The target is an HTH cro/C1-type domain-containing protein from Bacillota, or possibly one domain of it.

Target sequence: MIKKNTDIRKAAKDSGVFLWEIADKLGVSEPTVNRYLRKEMSDNQKAKFFAAIEQVKLEHQAETAND

The starting design is a nanobody of 122 residues: QVQLVETGGGLVQAGGSLRLSCAASGNIYSIVMMGWYRQAPGKQRELVAAIAGKDIIVYADSVQGRFTISRDNAKNAVYLQMNSLTPEDTAVYFCNALVRLRSSPTSVYDYWGQGTQVTVSS

Computed backbone of the complex, before any changes:
């Protein structure tokens, strides 16, 4: 089985963050996100994805009392 | 407005170590990500290391195993321990923060330090 960007995929899954939410933060379509994930991304590109995941995660948490 | 204050750069012999520090201050609601980028003469700025949330850490392949990023949430600070330095690590190192401001907590703003020179002699 060939997996690319398994670190990104794991972070999104563990955070409860869907690909369309990442796409929204990146300003691209969901198919574009899927295309990016098919090839191992550069470290700079991965940082942008991790930042998007964290941003969505924080927005989800804003609906609780503790942020 | 947010200010990033960098310290710890300098000149070091190959094989040596340096520790960079960066503290963020200002109108901060929360920090999405903090990290370090570097730019050598004639090259594009590249990621060195970044930390998001509790435990998401990214390292550039070229520094993996030699550099360690850490954070102090109480101080809104990030640190970069650089070991086993080589002349190829010579660059200006920039602190970067992605910040949610108290005045606009639904938006993320990108802030950069002025940069600190790291020079590794052979």
């Amino acid at each position: 089985m060939i997996k690319k960007n398994t670190d990104i995929r794991k972070a999104a899954k563990d955070s409860g963050v869907f690909l369309w939410e990442i796409a929204d933060k990146l300003g691209v379509s969901e198919p574009t996100v899927n295309r990016y994930l098919r090839k191992e991304m550069s470290d700079n590109q991965k940082a942008k994805f991790f930042a998007a995941i964290e941003q969505v995660k924080l927005e989800h948490q804003a609906e609780t009392a503790n942020d | 407005q947010v200010q990033l204050v960098e310290t710890g750069g300098g000149l070091v012999q190959a094989g040596g170590s340096l520790r960079l520090s960066c503290a963020a201050s200002g109108n901060i609601y929360s920090i999405v990500m903090m990290g370090w980028y570097r730019q050598a003469p004639g090259k594009q700025r590249e990621l060195v290391a970044a930390i998001a949330g509790k435990d998401i850490i990214v390292y550039a392949d070229s520094v993996q195993g030699r550099f360690t990023i850490s954070r102090d949430n109480a101080k809104n600070a990030v640190y970069l321990q650089m070991n086993s330095l080589t002349p190829e690590d010579t660059a200006v190192y920039f602190c970067n923060a992605l910040v949610r401001l108290r005045s606009s907590p639904t938006s993320v703003y990108d802030y950069w330090g002025q940069g600190t020179q790291v020079t590794v002699s052979s």

Residues are numbered sequentially along each chain, not by an antibody scheme. Nothing here is measured in a lab: the structures are predicted, and each effect is judged from the predicted interface.

The nanobody lies along a helical stretch of the target. At one end, its framework residues Leu47 and Asp61 make backbone hydrogen bonds to the target's Asn44 and Asp43, respectively, which leaves the two aspartates close together. In the middle, the target's Phe50 meets Met33 of CDR1 and Ile56 and Val58 of CDR2. Met33 also touches the target's Ala51, Val32 rests on Ala51, Glu54 and Gln55, and the binder's Ala52 lies against Glu54. Farther along, CDR3 places Val108 on the target's Gln55 and Arg100 on its Leu58.

Each variant makes one change to the nanobody and is compared with the current lead, initially the starting design.

## Variant 1: position 98

What happens on changing leucine 98 to tyrosine, in CDR3?

Result: The change is expected to hurt. Leu98 only grazes the target's Ala51, and with tyrosine the complex has no reliable predicted arrangement. A long, rigid ring may not fit where leucine does. The starting design remains the current lead.

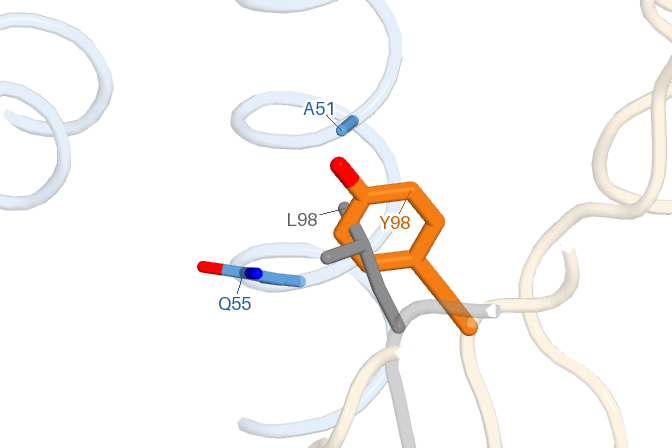
Leucine 98 to tyrosine near the target's Ala51 and Gln55, with the old side chain gray, the new one orange and target residues blue. In every panel, a dashed line is a polar contact in that particular model; a bond that most other predictions lack is treated as absent in the text.

## Variant 2: position 33

What follows from changing methionine 33 to leucine, in CDR1?

Result: This is expected to hurt, so methionine stays. Met33 lies against the target's Phe50 and Ala51, whereas the leucine variant cannot be placed with confidence. Both residues are hydrophobic, which suggests that methionine's longer, unbranched shape is what matters.

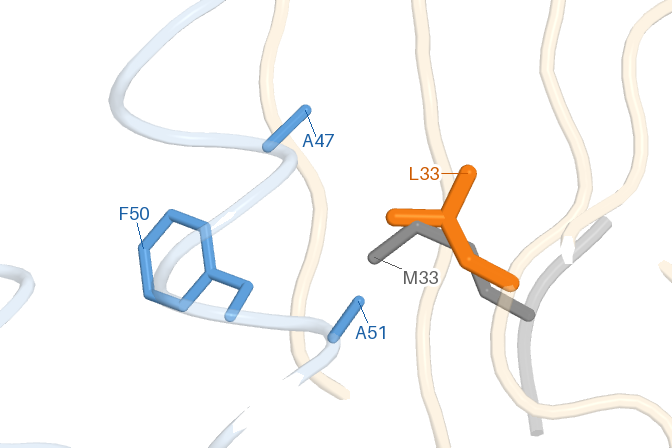
Methionine 33 to leucine, with the target's Ala47, Phe50 and Ala51.

## Variant 3: position 56

How does the design respond to changing isoleucine 56 to valine, in CDR2?

Result: The change is expected to help, and this variant becomes the current lead. Valine keeps isoleucine's contact with the target's Phe50, while the binder's Val58 gains contacts with the target's Asp43 and Ala47. Removing one carbon may let this part of the nanobody settle closer to the helix.

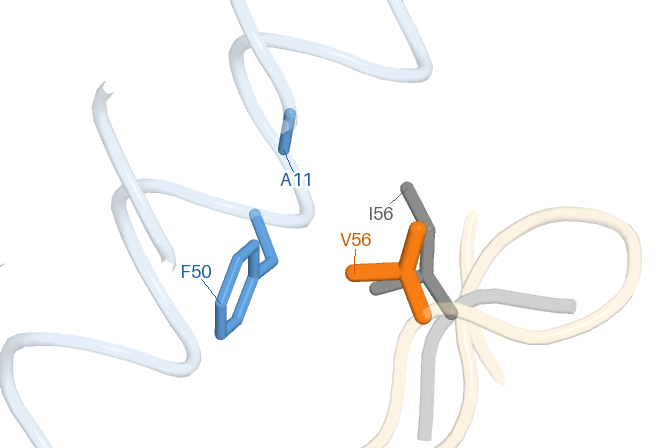
Isoleucine 56 to valine, with the target's Ala11 and Phe50.

## Variant 4: position 98

What is the effect of changing leucine 98 to isoleucine?

Result: It is expected to hurt, and Leu98 is kept. Either side chain just brushes the target's Ala51. The variant even recovers a backbone hydrogen bond between the binder's Leu47 and the target's Asn44, so the contacts do not explain the decline.

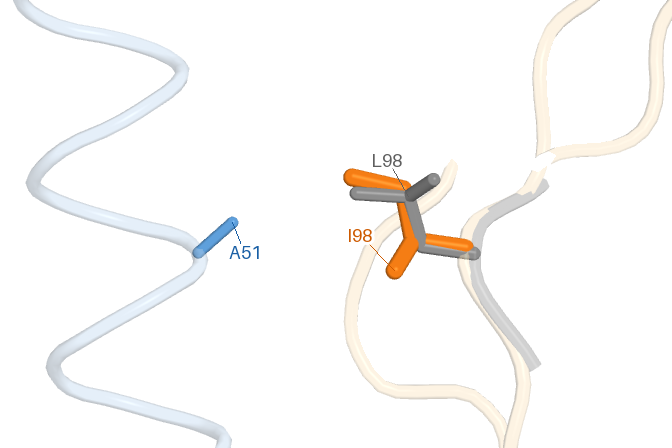
Leucine 98 to isoleucine, beside the target's Ala51.

## Variant 5: position 32

What comes of changing valine 32 to glycine, in CDR1?

Result: This is expected to hurt badly and is dropped. Val32 nestles among the target's Ala51, Glu54 and Gln55, and without its side chain no dependable complex emerges. Glycine probably leaves a gap against the helix and may also loosen the loop.

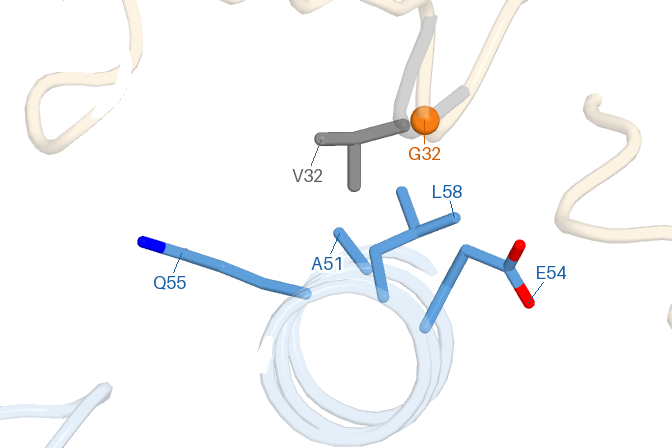
Valine 32 to glycine, laid onto the earlier design's pose, with the target's Ala51, Glu54, Gln55 and Leu58.

## Variant 6: position 58

How does changing valine 58 to threonine, in CDR2, play out?

Result: The change is expected to hurt greatly, so Val58 stays. Valine touches the target's Asp43, Ala47 and Phe50, but with threonine the nanobody's placement becomes uncertain. The two side chains have nearly the same shape, so the likely cost is burying a hydroxyl where a methyl group meets nonpolar surface.

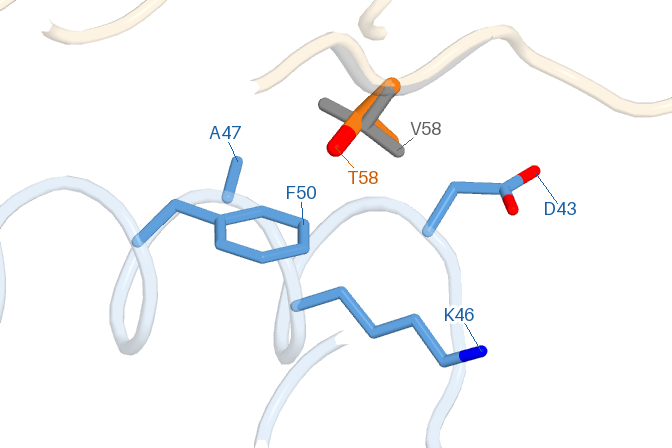
Valine 58 to threonine, overlaid on the earlier pose, with the target's Asp43, Lys46, Ala47 and Phe50.

## Variant 7: position 53

What happens on changing glycine 53 to aspartate, in CDR2?

Result: Aspartate is expected to hurt severely and is set aside. Gly53 makes only glancing contact with the target's Glu54, and the variant finds no convincing position. Repulsion between two acidic groups could contribute, as could adding any side chain here.

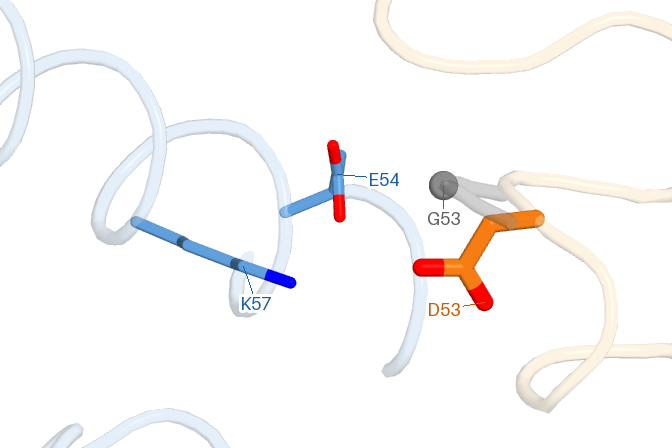
Glycine 53 to aspartate, overlaid on the earlier pose, with the target's Glu54 and Lys57.

## Variant 8: position 32

What does changing valine 32 to isoleucine do?

Result: It is expected to hurt a great deal, and valine is retained. Valine's fit against the target's Ala51, Glu54 and Gln55 gives way to an unreliable prediction. Since glycine also does poorly, the site seems to need filling while having no room for an extra carbon.

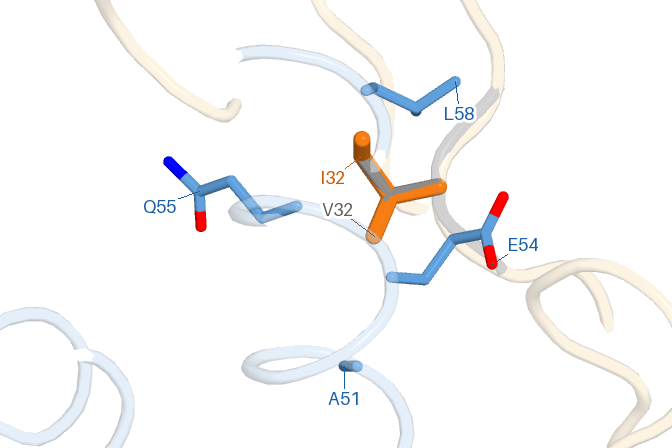
Valine 32 to isoleucine, overlaid on the earlier pose, with the target's Ala51, Glu54, Gln55 and Leu58.

## Variant 9: position 53

What follows from changing glycine 53 to threonine?

Result: This is expected to hurt badly, leaving the current lead in place. Glycine lightly touches the target's Glu54, while the threonine variant has no well-defined placement. Threonine is neutral, so charge alone cannot account for the trouble at this position.

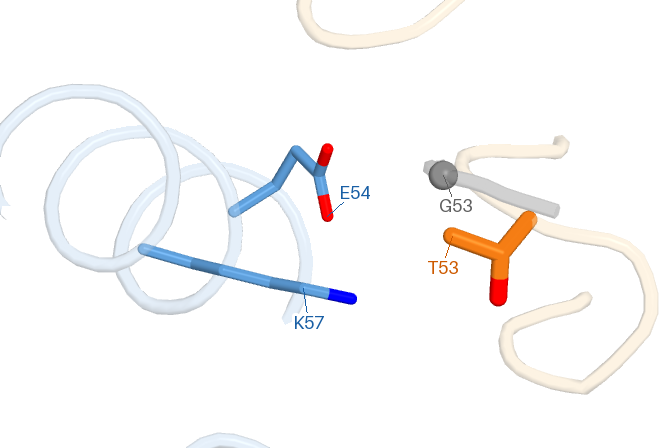
Glycine 53 to threonine, overlaid on the earlier pose, with the target's Glu54 and Lys57.

## Variant 10: position 53

How does the design respond to changing glycine 53 to serine?

Result: Serine is expected to hurt, though less than aspartate or threonine, and is not kept. It loses glycine's faint contact with the target's Glu54 and makes no lasting contact of its own. The milder penalty for a smaller side chain is consistent with a shortage of space.

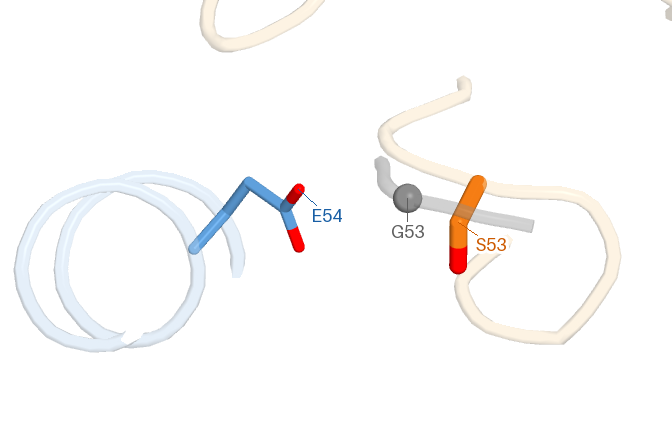
Glycine 53 to serine, beside the target's Glu54.

## Variant 11: position 53

What is the effect of changing glycine 53 to lysine?

Result: The change is expected to hurt greatly, and Gly53 stays. Lysine could in principle pair with the target's Glu54, which glycine skims, yet no trustworthy complex is predicted. With acidic, neutral and basic replacements all doing worse, the loop probably needs glycine's small size or its backbone freedom.

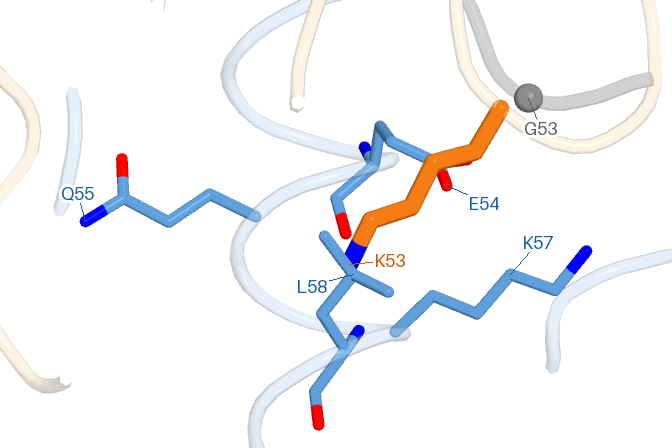
Glycine 53 to lysine, overlaid on the earlier pose, with the target's Glu54, Gln55, Lys57 and Leu58.

## Variant 12: position 59

What comes of changing tyrosine 59 to tryptophan, in CDR2?

Result: This is expected to make little difference, so the current lead keeps tyrosine. Both aromatic residues have only marginal contact with the target's Asp43. The larger ring apparently finds neither new surface nor an obstacle.

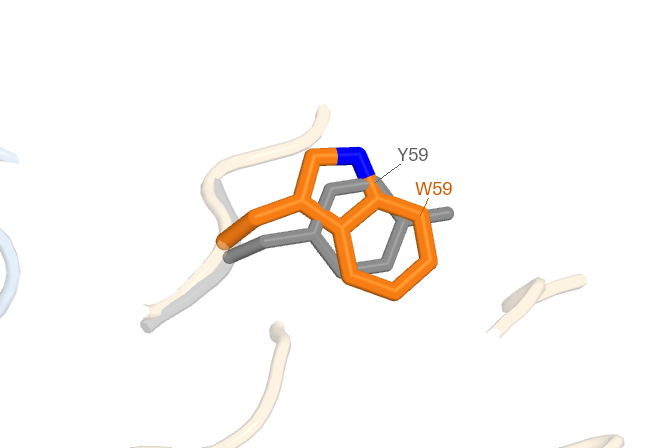
Tyrosine 59 to tryptophan, with no target residue close enough to be drawn.

## Variant 13: position 30

How does changing serine 30 to lysine, in CDR1, play out?

Result: Lysine is expected to hurt severely and is discarded. Ser30 just reaches the target's Leu58, and the variant's position on the target is uncertain. So light a contact explains little, though a long, charged side chain might crowd the helix or disturb the loop.

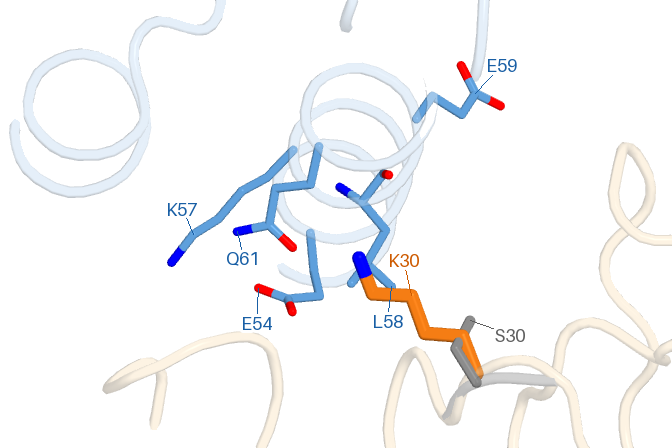
Serine 30 to lysine, overlaid on the earlier pose, with the target's Glu54, Lys57, Leu58, Glu59 and Gln61.

## Variant 14: position 29

What happens on changing tyrosine 29 to isoleucine, in CDR1?

Result: The change is expected to hurt a great deal, so Tyr29 remains. Tyrosine merely brushes the target's Ala62, yet with isoleucine the prediction becomes unreliable. The contacts do not account for this; the ring may support the shape of CDR1.

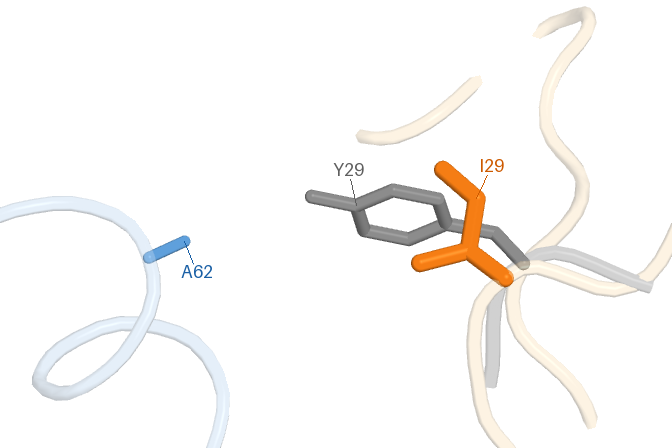
Tyrosine 29 to isoleucine, overlaid on the earlier pose, with the target's Ala62.

## Variant 15: position 32

What does changing valine 32 to arginine do?

Result: It is expected to hurt badly, and valine again stays. Valine sits against the target's Ala51, Glu54 and Gln55, while the arginine variant cannot be positioned confidently. Any attraction to Glu54 is probably outweighed by bulk, at a site that does not even accept isoleucine.

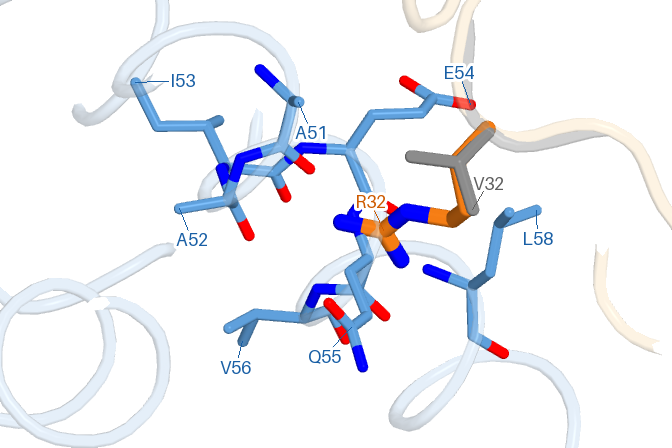
Valine 32 to arginine, overlaid on the earlier pose, with target residues including Ala51, Glu54, Gln55 and Leu58.

## Variant 16: position 100

What follows from changing arginine 100 to tyrosine, in CDR3?

Result: Tyrosine is expected to help, and it joins Val56 in the current lead. Like arginine, it lies against the target's Leu58, but it also forms a hydrogen bond to the target's Glu59. Elsewhere, the binder's Ala52 gains contact with the target's Phe50. Tyrosine plausibly suits this spot because its ring covers the leucine while its hydroxyl can reach the neighboring acid.

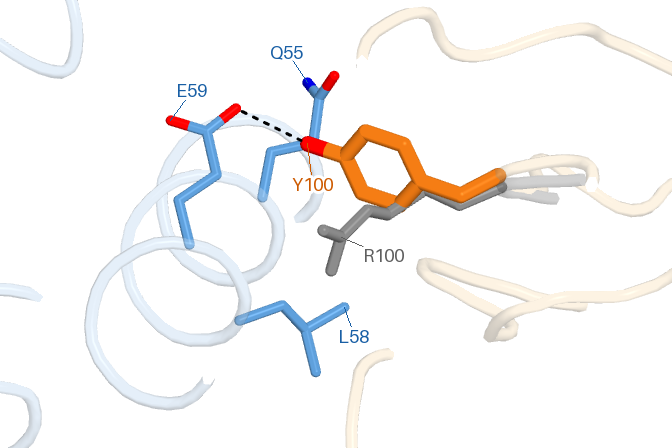
Arginine 100 to tyrosine, with the target's Gln55, Leu58 and Glu59.

## Variant 17: position 33

How does the design respond to changing methionine 33 to tyrosine?

Result: This is expected to hurt greatly and is not carried forward. In the current lead, Met33 touches the target's Ala47, Phe50 and Ala51, but tyrosine yields no credible arrangement. Taken with the leucine variant, this suggests that a slender, flexible chain fits here better than a branch or a ring.

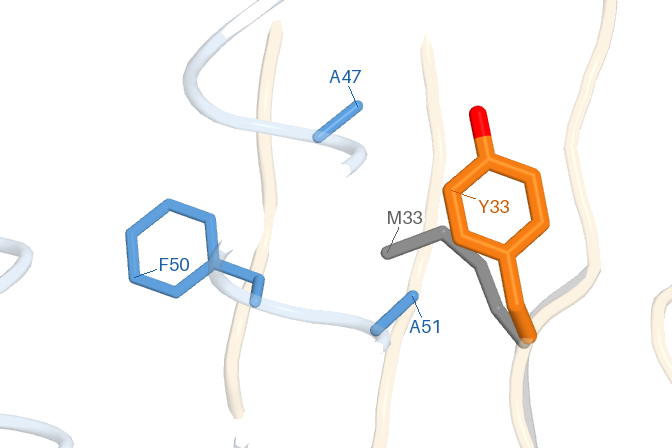
Methionine 33 to tyrosine, overlaid on the earlier pose, with the target's Ala47, Phe50 and Ala51.

## Variant 18: position 31

What is the effect of changing isoleucine 31 to alanine, in CDR1?

Result: Alanine is expected to hurt severely, so Ile31 is kept. Isoleucine scarcely meets the target's Leu58, yet shortening it leaves the complex poorly defined. That contact seems too slight to be the reason; Ile31 may instead brace the loop carrying Val32 and Met33.

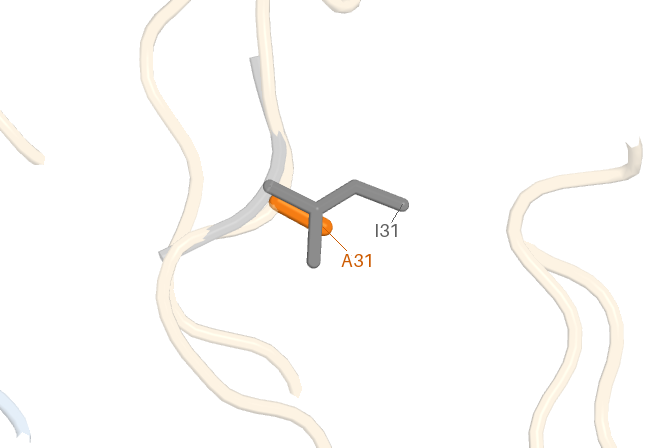
Isoleucine 31 to alanine, with no target residue close enough to be drawn.

## Variant 19: position 56

What comes of changing valine 56 to asparagine?

Result: The change is expected to help, and the variant becomes the current lead. Asparagine still rests on the target's Phe50, and the binder's Tyr100 gains contact with the target's Gln55. Isoleucine, valine and asparagine all reach Phe50, so this position apparently need not be hydrophobic. The local contacts do not show why asparagine does best.

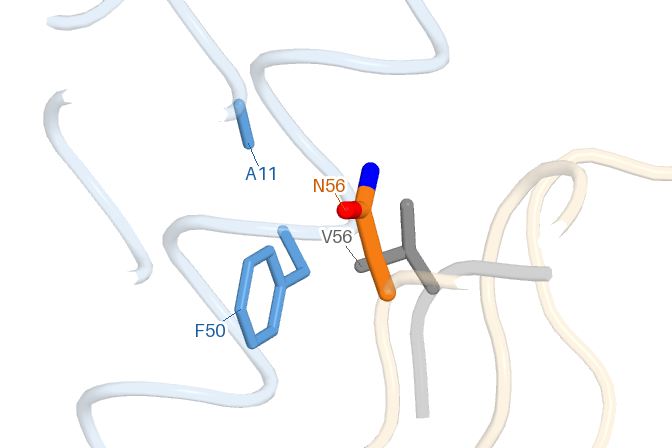
Valine 56 to asparagine, with the target's Ala11 and Phe50.

## What the target wants from a binder

The best design overall carries two changes from the start, isoleucine 56 to asparagine (by way of valine) and arginine 100 to tyrosine. It is expected to be far better than the starting design, and its interface is predicted with confidence.

Final sequence: QVQLVETGGGLVQAGGSLRLSCAASGNIYSIVMMGWYRQAPGKQRELVAAIAGKDNIVYADSVQGRFTISRDNAKNAVYLQMNSLTPEDTAVYFCNALVYLRSSPTSVYDYWGQGTQVTVSS

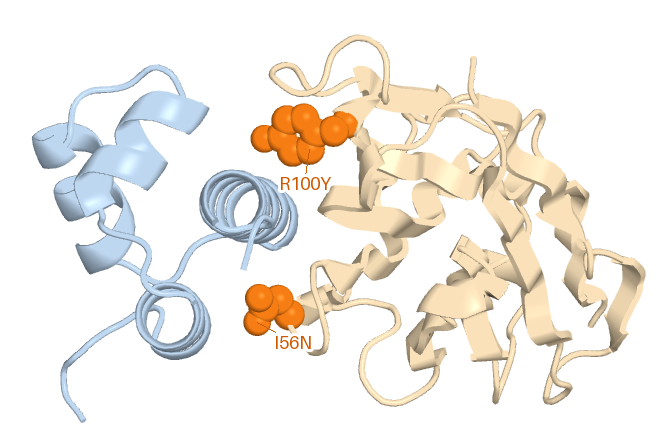
The whole final complex, with the target pale blue, the binder pale orange and the side chains that differ from the start as orange spheres.

The predictions favor a close fit along the target's helix from Asp43 to Glu59. The target's Phe50 is the hub, met by the binder's Met33, Ala52 and Asn56. Around it, they favor flexible methionine at binder position 33, compact asparagine at 56, and nonpolar valine at 58, which covers the target's Asp43 and Ala47. Position 32 does best with valine against the target's Ala51, Glu54 and Gln55.

At one end, the binder's Leu47 rests on the target's Asp43 and Asn44. At the other, Val108 meets the target's Gln55, and the predictions favor tyrosine at 100, whose ring and hydroxyl together engage Gln55, Leu58 and Glu59.

The predictions argue against shrinking or enlarging the binder's Val32, putting a branch or ring at 33, placing a hydroxyl at 58, or adding a side chain at Gly53. They also favor keeping Tyr29, Ser30, Ile31 and Leu98: these residues hardly touch the target, yet every replacement tried is expected to hurt.